# Reading an antibody interface on a DNA repair methyltransferase

The starting design is an antibody Fv set against methylated-DNA--[protein]-cysteine S-methyltransferase from Actinomycetota.

Target sequence: MNKVAEFSSPFGNMFIAFNELGITGSALTQTTSLDQFCEKTKNFTGAGCEKISSLPQRLLKALTLWGKKHDDSGLIFDFGSSTSFQQNVWNACLAIPFGSTLSYGELAALVKNPKAARAVGSALGVNPFLILIPCHRVIGSDGNLGGYAGGINLKSFLLEVEEAK

Starting design: VH: EVQLVESGGGLIQPGGSLRLSCVVSGFSLRINQMSWIRQAPGKGLEWVSVIRSSGATYYADSVKGRFTISRDSSQNTLYLQMNSLRAEDTAVYYCARGGKSFNAWGQGTLVTVSS VL: DIQMTQSPSPLSASVGDRVTITCQASQDIGSRLNWYQQKPGKAPKLLIHDASSLYAGVPSRFSGSGSGTDFTFTISSLQPEDIATYYCQQSYDYPRTFGGGTKVEIK

Here is the predicted structure of the unmutated complex.
């Protein structure tokens, strides 16, 4: 059973889903309803969601550190039944600096499959940890934003906020 | 593969002008911040200028009013127009991807300002 | 402008040694500090961003810590290929400023 609470982030208010193992999902509340977010989290984890009023202190501390200092070291993710390739791609995204981008080809090279740019794009498209795992920082070598699990308008907004701050 | 290639460096007299170019491949200038960073021979690194994806530009005080950063996104080329050159502008000039963290760098082009 | 002061400079160490370089900012910059490696005749390479985050593809023997005004860069076990000059750089404000560099040499 996942628990879901809200967190006020520098990018806006967020739903955070978590279990005993770690974070199981995240999204901006302005781009998804609670029902939609919980349905996505259920599809990813195989378990339902219970809305709660406040985050556990340890998770709140980790999210606050992430939000204030761009430090994700306290965030623990439950990647569930995702593939090793998906996890490699998502972990490589965590290494992209705030306010920077990489191309899909650069990311494919980092996960040691340089022909895999299309597969990298597919893995980024199913990222259940929007904002926290910064797949929005991966763009086409031609400047095309490509896809984003939260939509291209959100991807553009996140890149603008990161450039400004 | 990401590459940044600077050109346009050379020997110039004080008061002269040069235009540096940086041709990029493997990524687009359109949505990336781009910077110029220089290094005088045997010295440390000095940030010179940035152009943000919005088109906004910022300069080090030592070059403000003399240097202009610009880009042509259709040619994937970053420029640095350097006017009223001084001996202290002598350096290797690097173009770099980024405005906060510089995560890709060219090989540099040498500018020598000497009479 | 935010002044960045590095120490030591230069530094000599043996292969396998733990190497520590410090960087001090003239004002509180939060965690907005990066570390670069520059080998002779080459462009710099980003190693550490935001004080402690390892850039993609960088070996785990490199690490960074600190916040506010005092920052530390560490090579846990110096390798021959780590001979380089290391620079810190703040990203808190314009102009971006670098430390003076620390040249690391093998004894």
């Amino acid at each position: 059973m996942n628990k879901v609470a809200e967190f006020s982030s520098p990018f806006g208010n967020m739903f955070i889903a978590f279990n005993e193992l770690g974070i199981t999902g995240s999204a901006l509340t302005q781009t998804t309803s609670l029902d939609q977010f919980c349905e996505k989290t259920k599809n990813f984890t195989g378990a339902g969601c219970e809305k709660i009023s406040s985050l556990p202190q340890r998770l709140l501390k980790a999210l606050t550190l992430w939000g204030k200092k761009h430090d994700d070291s306290g965030l623990i993710f439950d990647f569930g039944s995702s593939t090793s390739f998906q996890q490699n791609v998502w972990n490589a995204c965590l290494a992209i600096p705030f306010g920077s981008t990489l191309s899909y080809g650069e990311l494919a090279a980092l996960v040691k499959n340089p022909k895999a740019a299309r597969a990298v794009g597919s893995a980024l498209g199913v990222n259940p940890f929007l904002i926290l795992i910064p797949c929005h920082r991966v763009i086409g070598s031609d400047g095309n934003l490509g896809g984003y699990a939260g939509g291209i308008n959100l991807k553009s907004f996140l890149l603008e906020v990161e450039e400004a701050k | 593969e990401v590459q940044l290639v600077e050109s346009g460096g050379g020997l110039i007299q004080p008061g002269g002008s040069l235009r540096l170019s940086c041709v990029v491949s493997g990524f687009s200038l359109r949505i990336n911040q781009m910077s110029w960073i220089r290094q005088a021979p045997g010295k440390g690194l000095e940030w010179v200028s940035v152009i943000r994806s919005s088109g906004a530009t910022y300069y080090a005080d030592s070059v403000k009013g003399r240097f202009t950063i610009s880009r042509d996104s259709s040619q994937n080329t970053l420029y640095l127009q350097m006017n009223s050159l001084r001996a202290e502008d002598t350096a290797v000039y690097y173009c770099a991807r980024g405005g906060k963290s510089f995560n890709a760098w060219g090989q540099g082009t040498l500018v020598t300002v000497s009479s | 402008d935010i002044q960045m002061t590095q120490s030591p400079s230069p530094l000599s160490a043996s292969v396998g040694d733990r190497v520590t370089i410090t960087c001090q900012a003239s004002q509180d910059i939060g965690s907005r500090l990066n570390w670069y490696q520059q080998k002779p005749g080459k462009a710099p390479k980003l190693l550490i961003h935001d004080a402690s985050s390892l850039y993609a593809g960088v070996p785990s023997r490199f690490s960074g810590s600190g916040s506010g005004t005092d920052f530390t860069f560490t090579i846990s076990s110096l390798q021959p290929e780590d001979i380089a000059t290391y620079y810190c750089q703040q990203s808190y404000d314009y102009p971006r400023t670098f430390g003076g560099g620390t040249k690391v040499e093998i004894k």

Binder residues carry H: for the heavy chain or L: for the light chain, and target residues have no prefix. Numbering runs sequentially along each chain. Every structure and effect described here comes from computational prediction, and none is measured.

The heavy-chain loops reach the target's final residues, E163 to K165, and the loop spanning I139 to G143, while H:R97 forms a salt bridge with helical E106. Both chains meet the stretch from A95 to T101, and the light chain also touches H70, L110 and K165. Each step is compared with the reference, the best design so far.

## Step 1: H:R52W and H:K100E

H:R52, in CDR-H2, lies against E163 and hydrogen-bonds to its backbone. H:K100, in CDR-H3, touches F98 and bonds to the K165 backbone.

Predicted target engagement falls sharply, and the reference stands. No reliable pose emerges. Removing positive charges beside the acidic E162 and E163 is a plausible cause, but either replacement could be responsible.

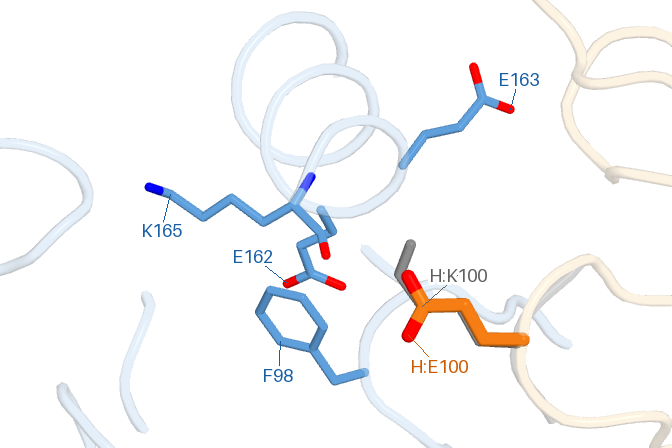
H:K100E laid onto the reference pose near F98, E162, E163 and K165, with the old side chain gray, the new one orange and target residues blue. These views use one predicted model apiece and draw its polar contacts as dashes; a bond that most other predictions lack is treated as absent in the text.

## Step 2: H:Q33E and H:S101A

H:Q33, in CDR-H1, rests on E163, and H:S101, in CDR-H3, rests on P97.

Modelled binding is essentially unaltered, so neither replacement is kept. Both contacts persist. H:E33 brings a like charge near E163, while H:K100 gains a bond to the E162 backbone, so small costs and gains may cancel.

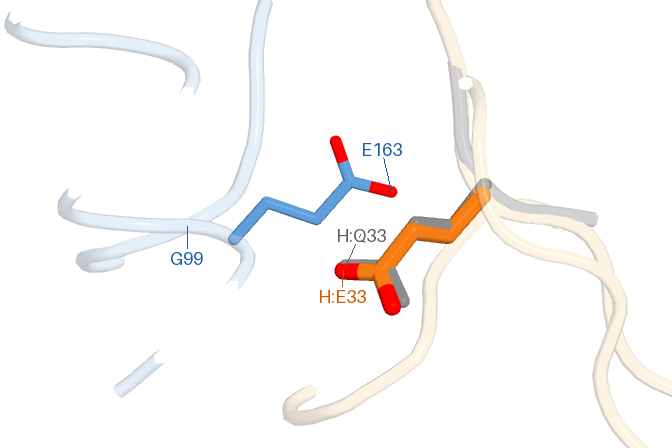
H:Q33E beside target G99 and E163.

## Step 3: H:N32R

H:N32, in CDR-H1, hydrogen-bonds to T101.

Predicted binding stays about level, and the reference remains. Arginine bonds to the side chain and backbone of T101 and reaches I139, but H:N103 loses its T101 bond. The longer side chain seems to trade one interaction for another.

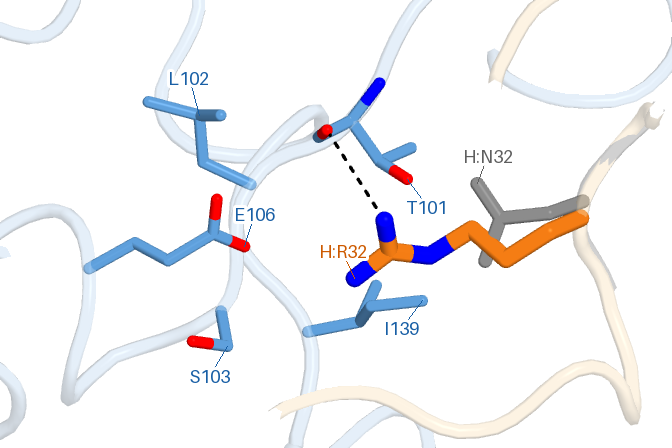
H:N32R near target T101, E106 and I139.

## Step 4: H:Q33K and H:R52F

Both original residues contact E163, with H:R52 bonding to its backbone.

The binder's computed hold loosens greatly, and the pair is discarded. The model cannot settle on a pose. Phenylalanine cannot donate arginine's hydrogen bond, and a lysine added nearby evidently fails to compensate or does harm itself.

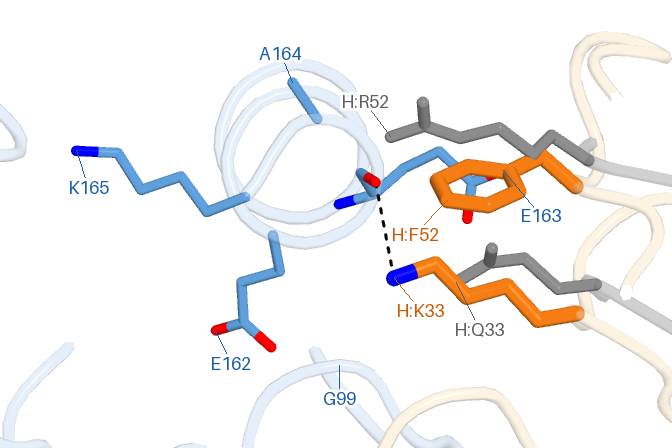
H:Q33K and H:R52F near target G99 and E162 to K165.

## Step 5: H:R52S and H:S53G

These CDR-H2 neighbours both hydrogen-bond to E163, H:S53 through its backbone and its hydroxyl.

Predicted engagement is much reduced, with no dependable pose, and the reference is retained. Serine is probably too short to stand in for arginine, and glycine has no hydroxyl, so the pair may strip away the grip on E163.

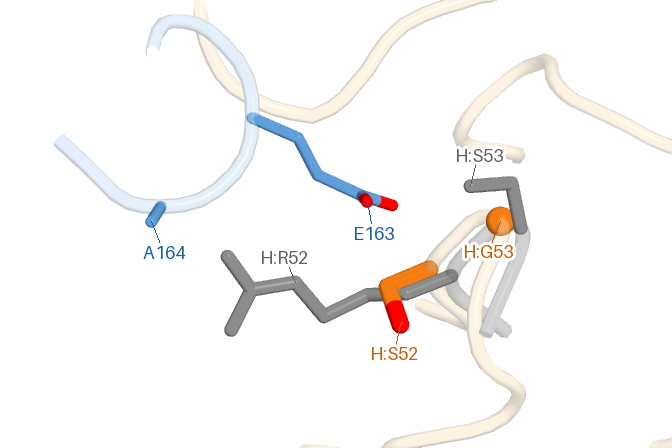
H:R52S and H:S53G beside target E163 and A164.

## Step 6: H:S28Y and H:S53Y

H:S28, in CDR-H1, makes a backbone-to-backbone bond with S141 and touches D142. H:S53 bonds to E163.

The model predicts severely impaired binding, and both replacements are dropped. The binder's placement becomes uncertain. A tyrosine may be too bulky where serine fits closely against E163, though H:Y28 could also contribute.

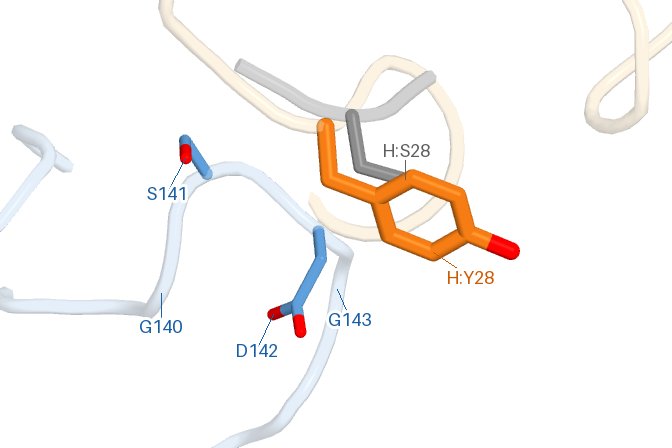
H:S28Y beside the target loop from G140 to G143.

## Step 7: L:S31I

L:S31, in CDR-L1, only grazes K69.

Predicted binding rises, and this design becomes the reference. Isoleucine packs against D71, probably supplying surface contact that serine lacks. The gain comes even though H:R52 and H:N103 lose their bonds to the target backbone.

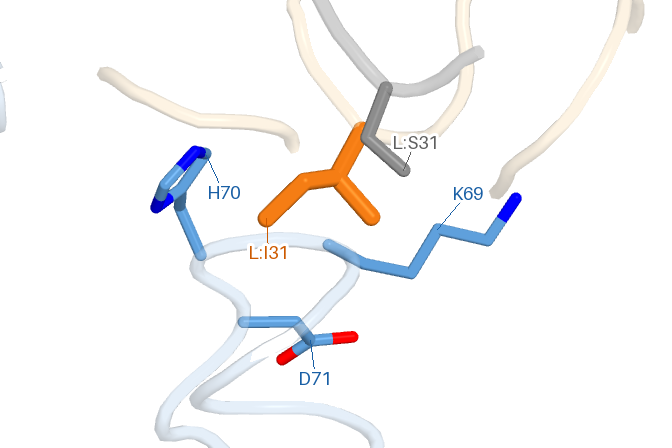
L:S31I near target K69, H70 and D71.

## Step 8: H:R52K and L:S91G

H:R52 now rests on A164, while L:S91, in CDR-L3, scarcely meets K165.

The modelled hold tightens, and both replacements carry forward. H:K52 lies against E163 and restores the bond to its backbone. L:G91 makes no lasting contact, but L:Y94 now meets K165 and H:Q33 bonds to the G99 backbone. Unlike tryptophan, phenylalanine or serine, lysine keeps a long, positive hydrogen-bond donor at H:52. That may explain the result, although glycine could also help by making room.

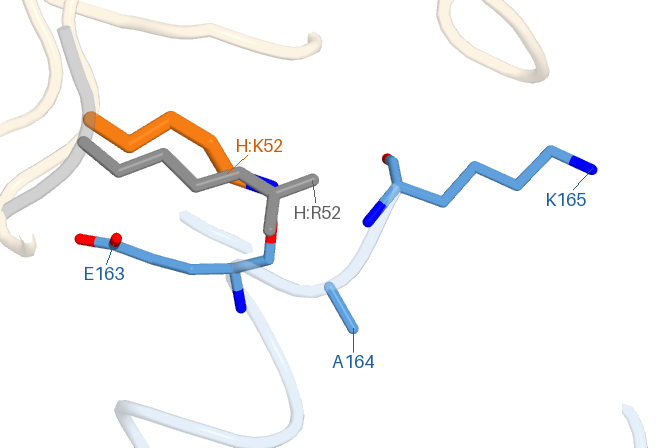
H:R52K beside target E163, A164 and K165.

## Step 9: H:N32S and L:H49L

H:N32 bonds to T101. The framework residue L:H49 bonds to the A95 backbone and lies against P97.

Computed engagement drops steeply, leaving the reference in place. No trustworthy pose remains. Leucine cannot reproduce histidine's hydrogen bond and serine may fall short of T101, but the pairing leaves their effects unresolved.

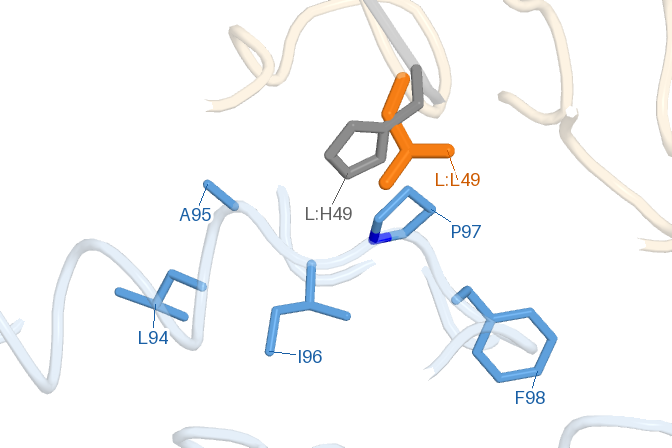
L:H49L laid onto the reference pose beside target L94 to F98.

## Step 10: H:S28Y and L:D93N

H:S28 contacts S141 and D142, and L:D93, in CDR-L3, touches K165.

Modelled binding is impaired, so the reference stays. Tyrosine keeps the S141 backbone bond and adds G143, and asparagine bonds to K165. However, H:K52 loses its packing on E163 and L:Y94 leaves K165. Those losses, or the removal of a negative charge near K165, may outweigh the additions.

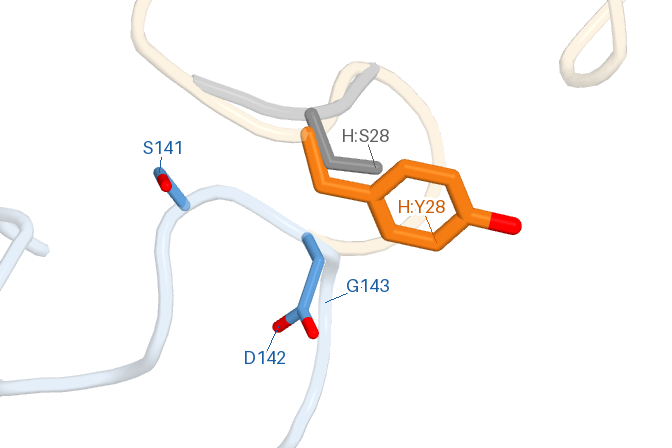
H:S28Y near target S141, D142 and G143.

## Step 11: H:I31F and H:N103F

H:I31, in CDR-H1, touches I139 and G143. H:N103, in CDR-H3, now only brushes P97 and S100 to L102.

Predicted binding rises, making this the new reference. H:F31 rests on G143 and H:F103 on S100, where small target residues may leave room for flat rings. L:D28 also gains a salt bridge with K69, while H:N32 loses its T101 bond. Neither phenylalanine can be credited alone.

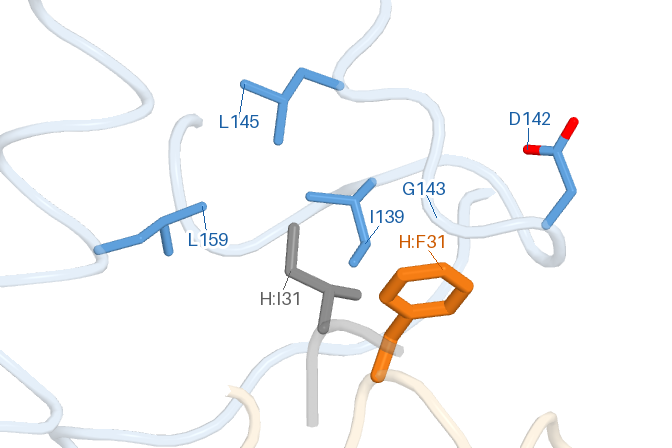
H:I31F near target I139, G143, L145 and L159.

## Step 12: H:K100F

H:K100 lies along F98, G99 and E163 and bonds to the backbones of A164 and K165.

The predicted hold loosens markedly, and lysine is retained. Phenylalanine touches F98, E163 and K165 but cannot make the side-chain hydrogen bonds. The L:D28 salt bridge also disappears, as do the contacts of L:Y94 and L:R96 with K165. This lone replacement suggests that lysine organizes the surrounding interface.

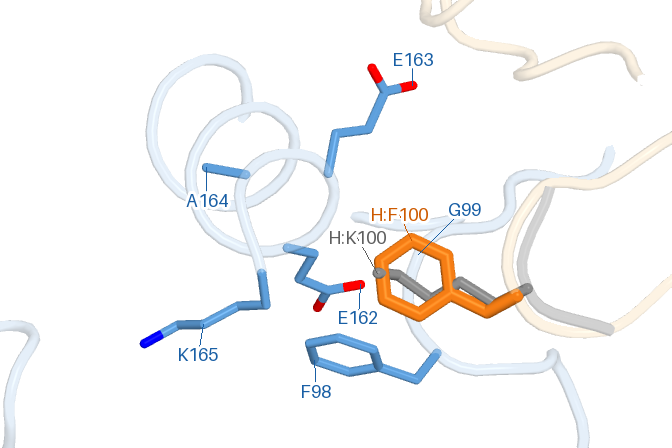
H:K100F among target F98, G99 and E162 to K165.

## Step 13: L:I31S and L:D93N

L:I31 packs against D71, and L:D93 makes only glancing contact with K165.

Computed engagement is reduced, and the reference is kept. Serine bonds to the K69 backbone in place of the D71 contact, L:R32 loses its H70 bond, and asparagine remains peripheral. The result agrees with step 7 in favoring isoleucine, although L:D93N also appears in the setback of step 10.

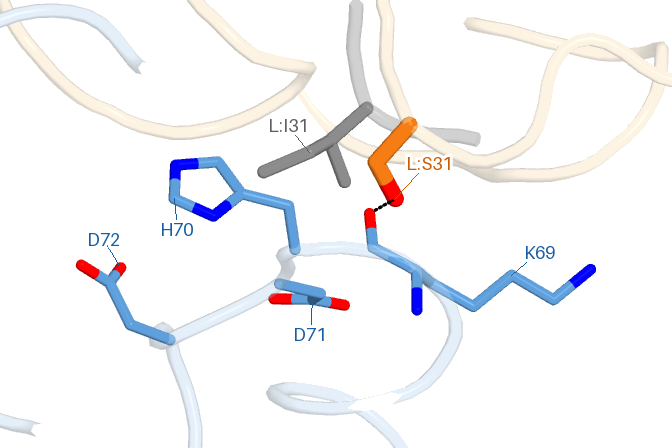
L:I31S beside target K69 to D72.

## Step 14: H:F31Y and L:R32Y

H:F31 rests on G143. L:R32, in CDR-L1, bonds to the K69 and H70 backbones and touches F98.

Modelled binding is strongly impaired, so neither is adopted. H:Y31 shifts to I139, L145 and L159, with a backbone bond to T101, while L:Y32 engages H70. Meanwhile H:K100 loses its contacts with G99, E163 and A164. Disturbing this lysine and giving up arginine's backbone bonds probably costs more than the new packing returns.

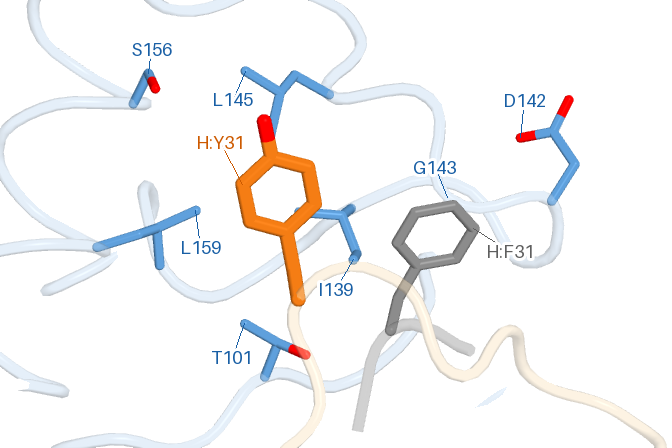
H:F31Y near target T101, I139, G143, L145 and L159.

## The resulting design

The best design is that of step 11, carrying H:I31F, H:R52K, H:N103F, L:S31I and L:S91G. Its predicted binding is far better than the start's, and its interface is modelled with confidence.

Final design: VH: EVQLVESGGGLIQPGGSLRLSCVVSGFSLRFNQMSWIRQAPGKGLEWVSVIKSSGATYYADSVKGRFTISRDSSQNTLYLQMNSLRAEDTAVYYCARGGKSFFAWGQGTLVTVSS VL: DIQMTQSPSPLSASVGDRVTITCQASQDIGIRLNWYQQKPGKAPKLLIHDASSLYAGVPSRFSGSGSGTDFTFTISSLQPEDIATYYCQQGYDYPRTFGGGTKVEIK

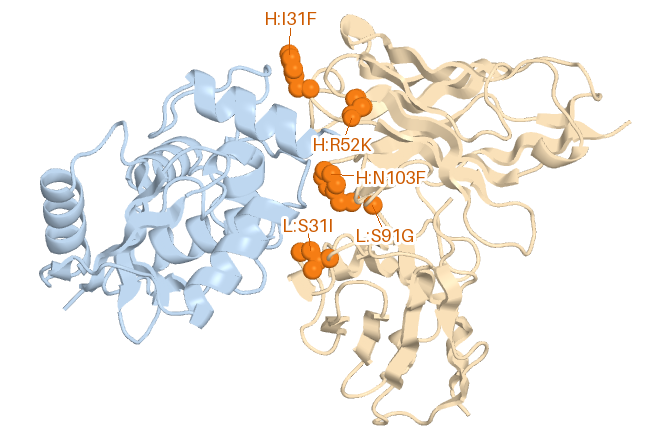
The whole final complex, with the target pale blue, the binder pale orange and side chains that differ from the start as orange spheres.

## What this target asks of a binder

The predictions favor long, positive hydrogen-bond donors facing E163 to K165: lysine at H:100 and, on evidence from paired replacements, at H:52, with a small serine at H:53. They favor isoleucine at L:31 against D71, and phenylalanines at H:31 and H:103, tested together, against G143 and S100.

The best model also uses L:R32 at the K69 and H70 backbones, L:H49 at A95 and P97, and salt bridges from H:R97 to E106 and L:D28 to K69, though none is tested alone.

The predictions disfavor phenylalanine at H:100 and, less certainly, aromatic or short residues at H:52 and asparagine at L:93. Extra contacts are unlikely to help when they disturb the bonds to the target's final residues.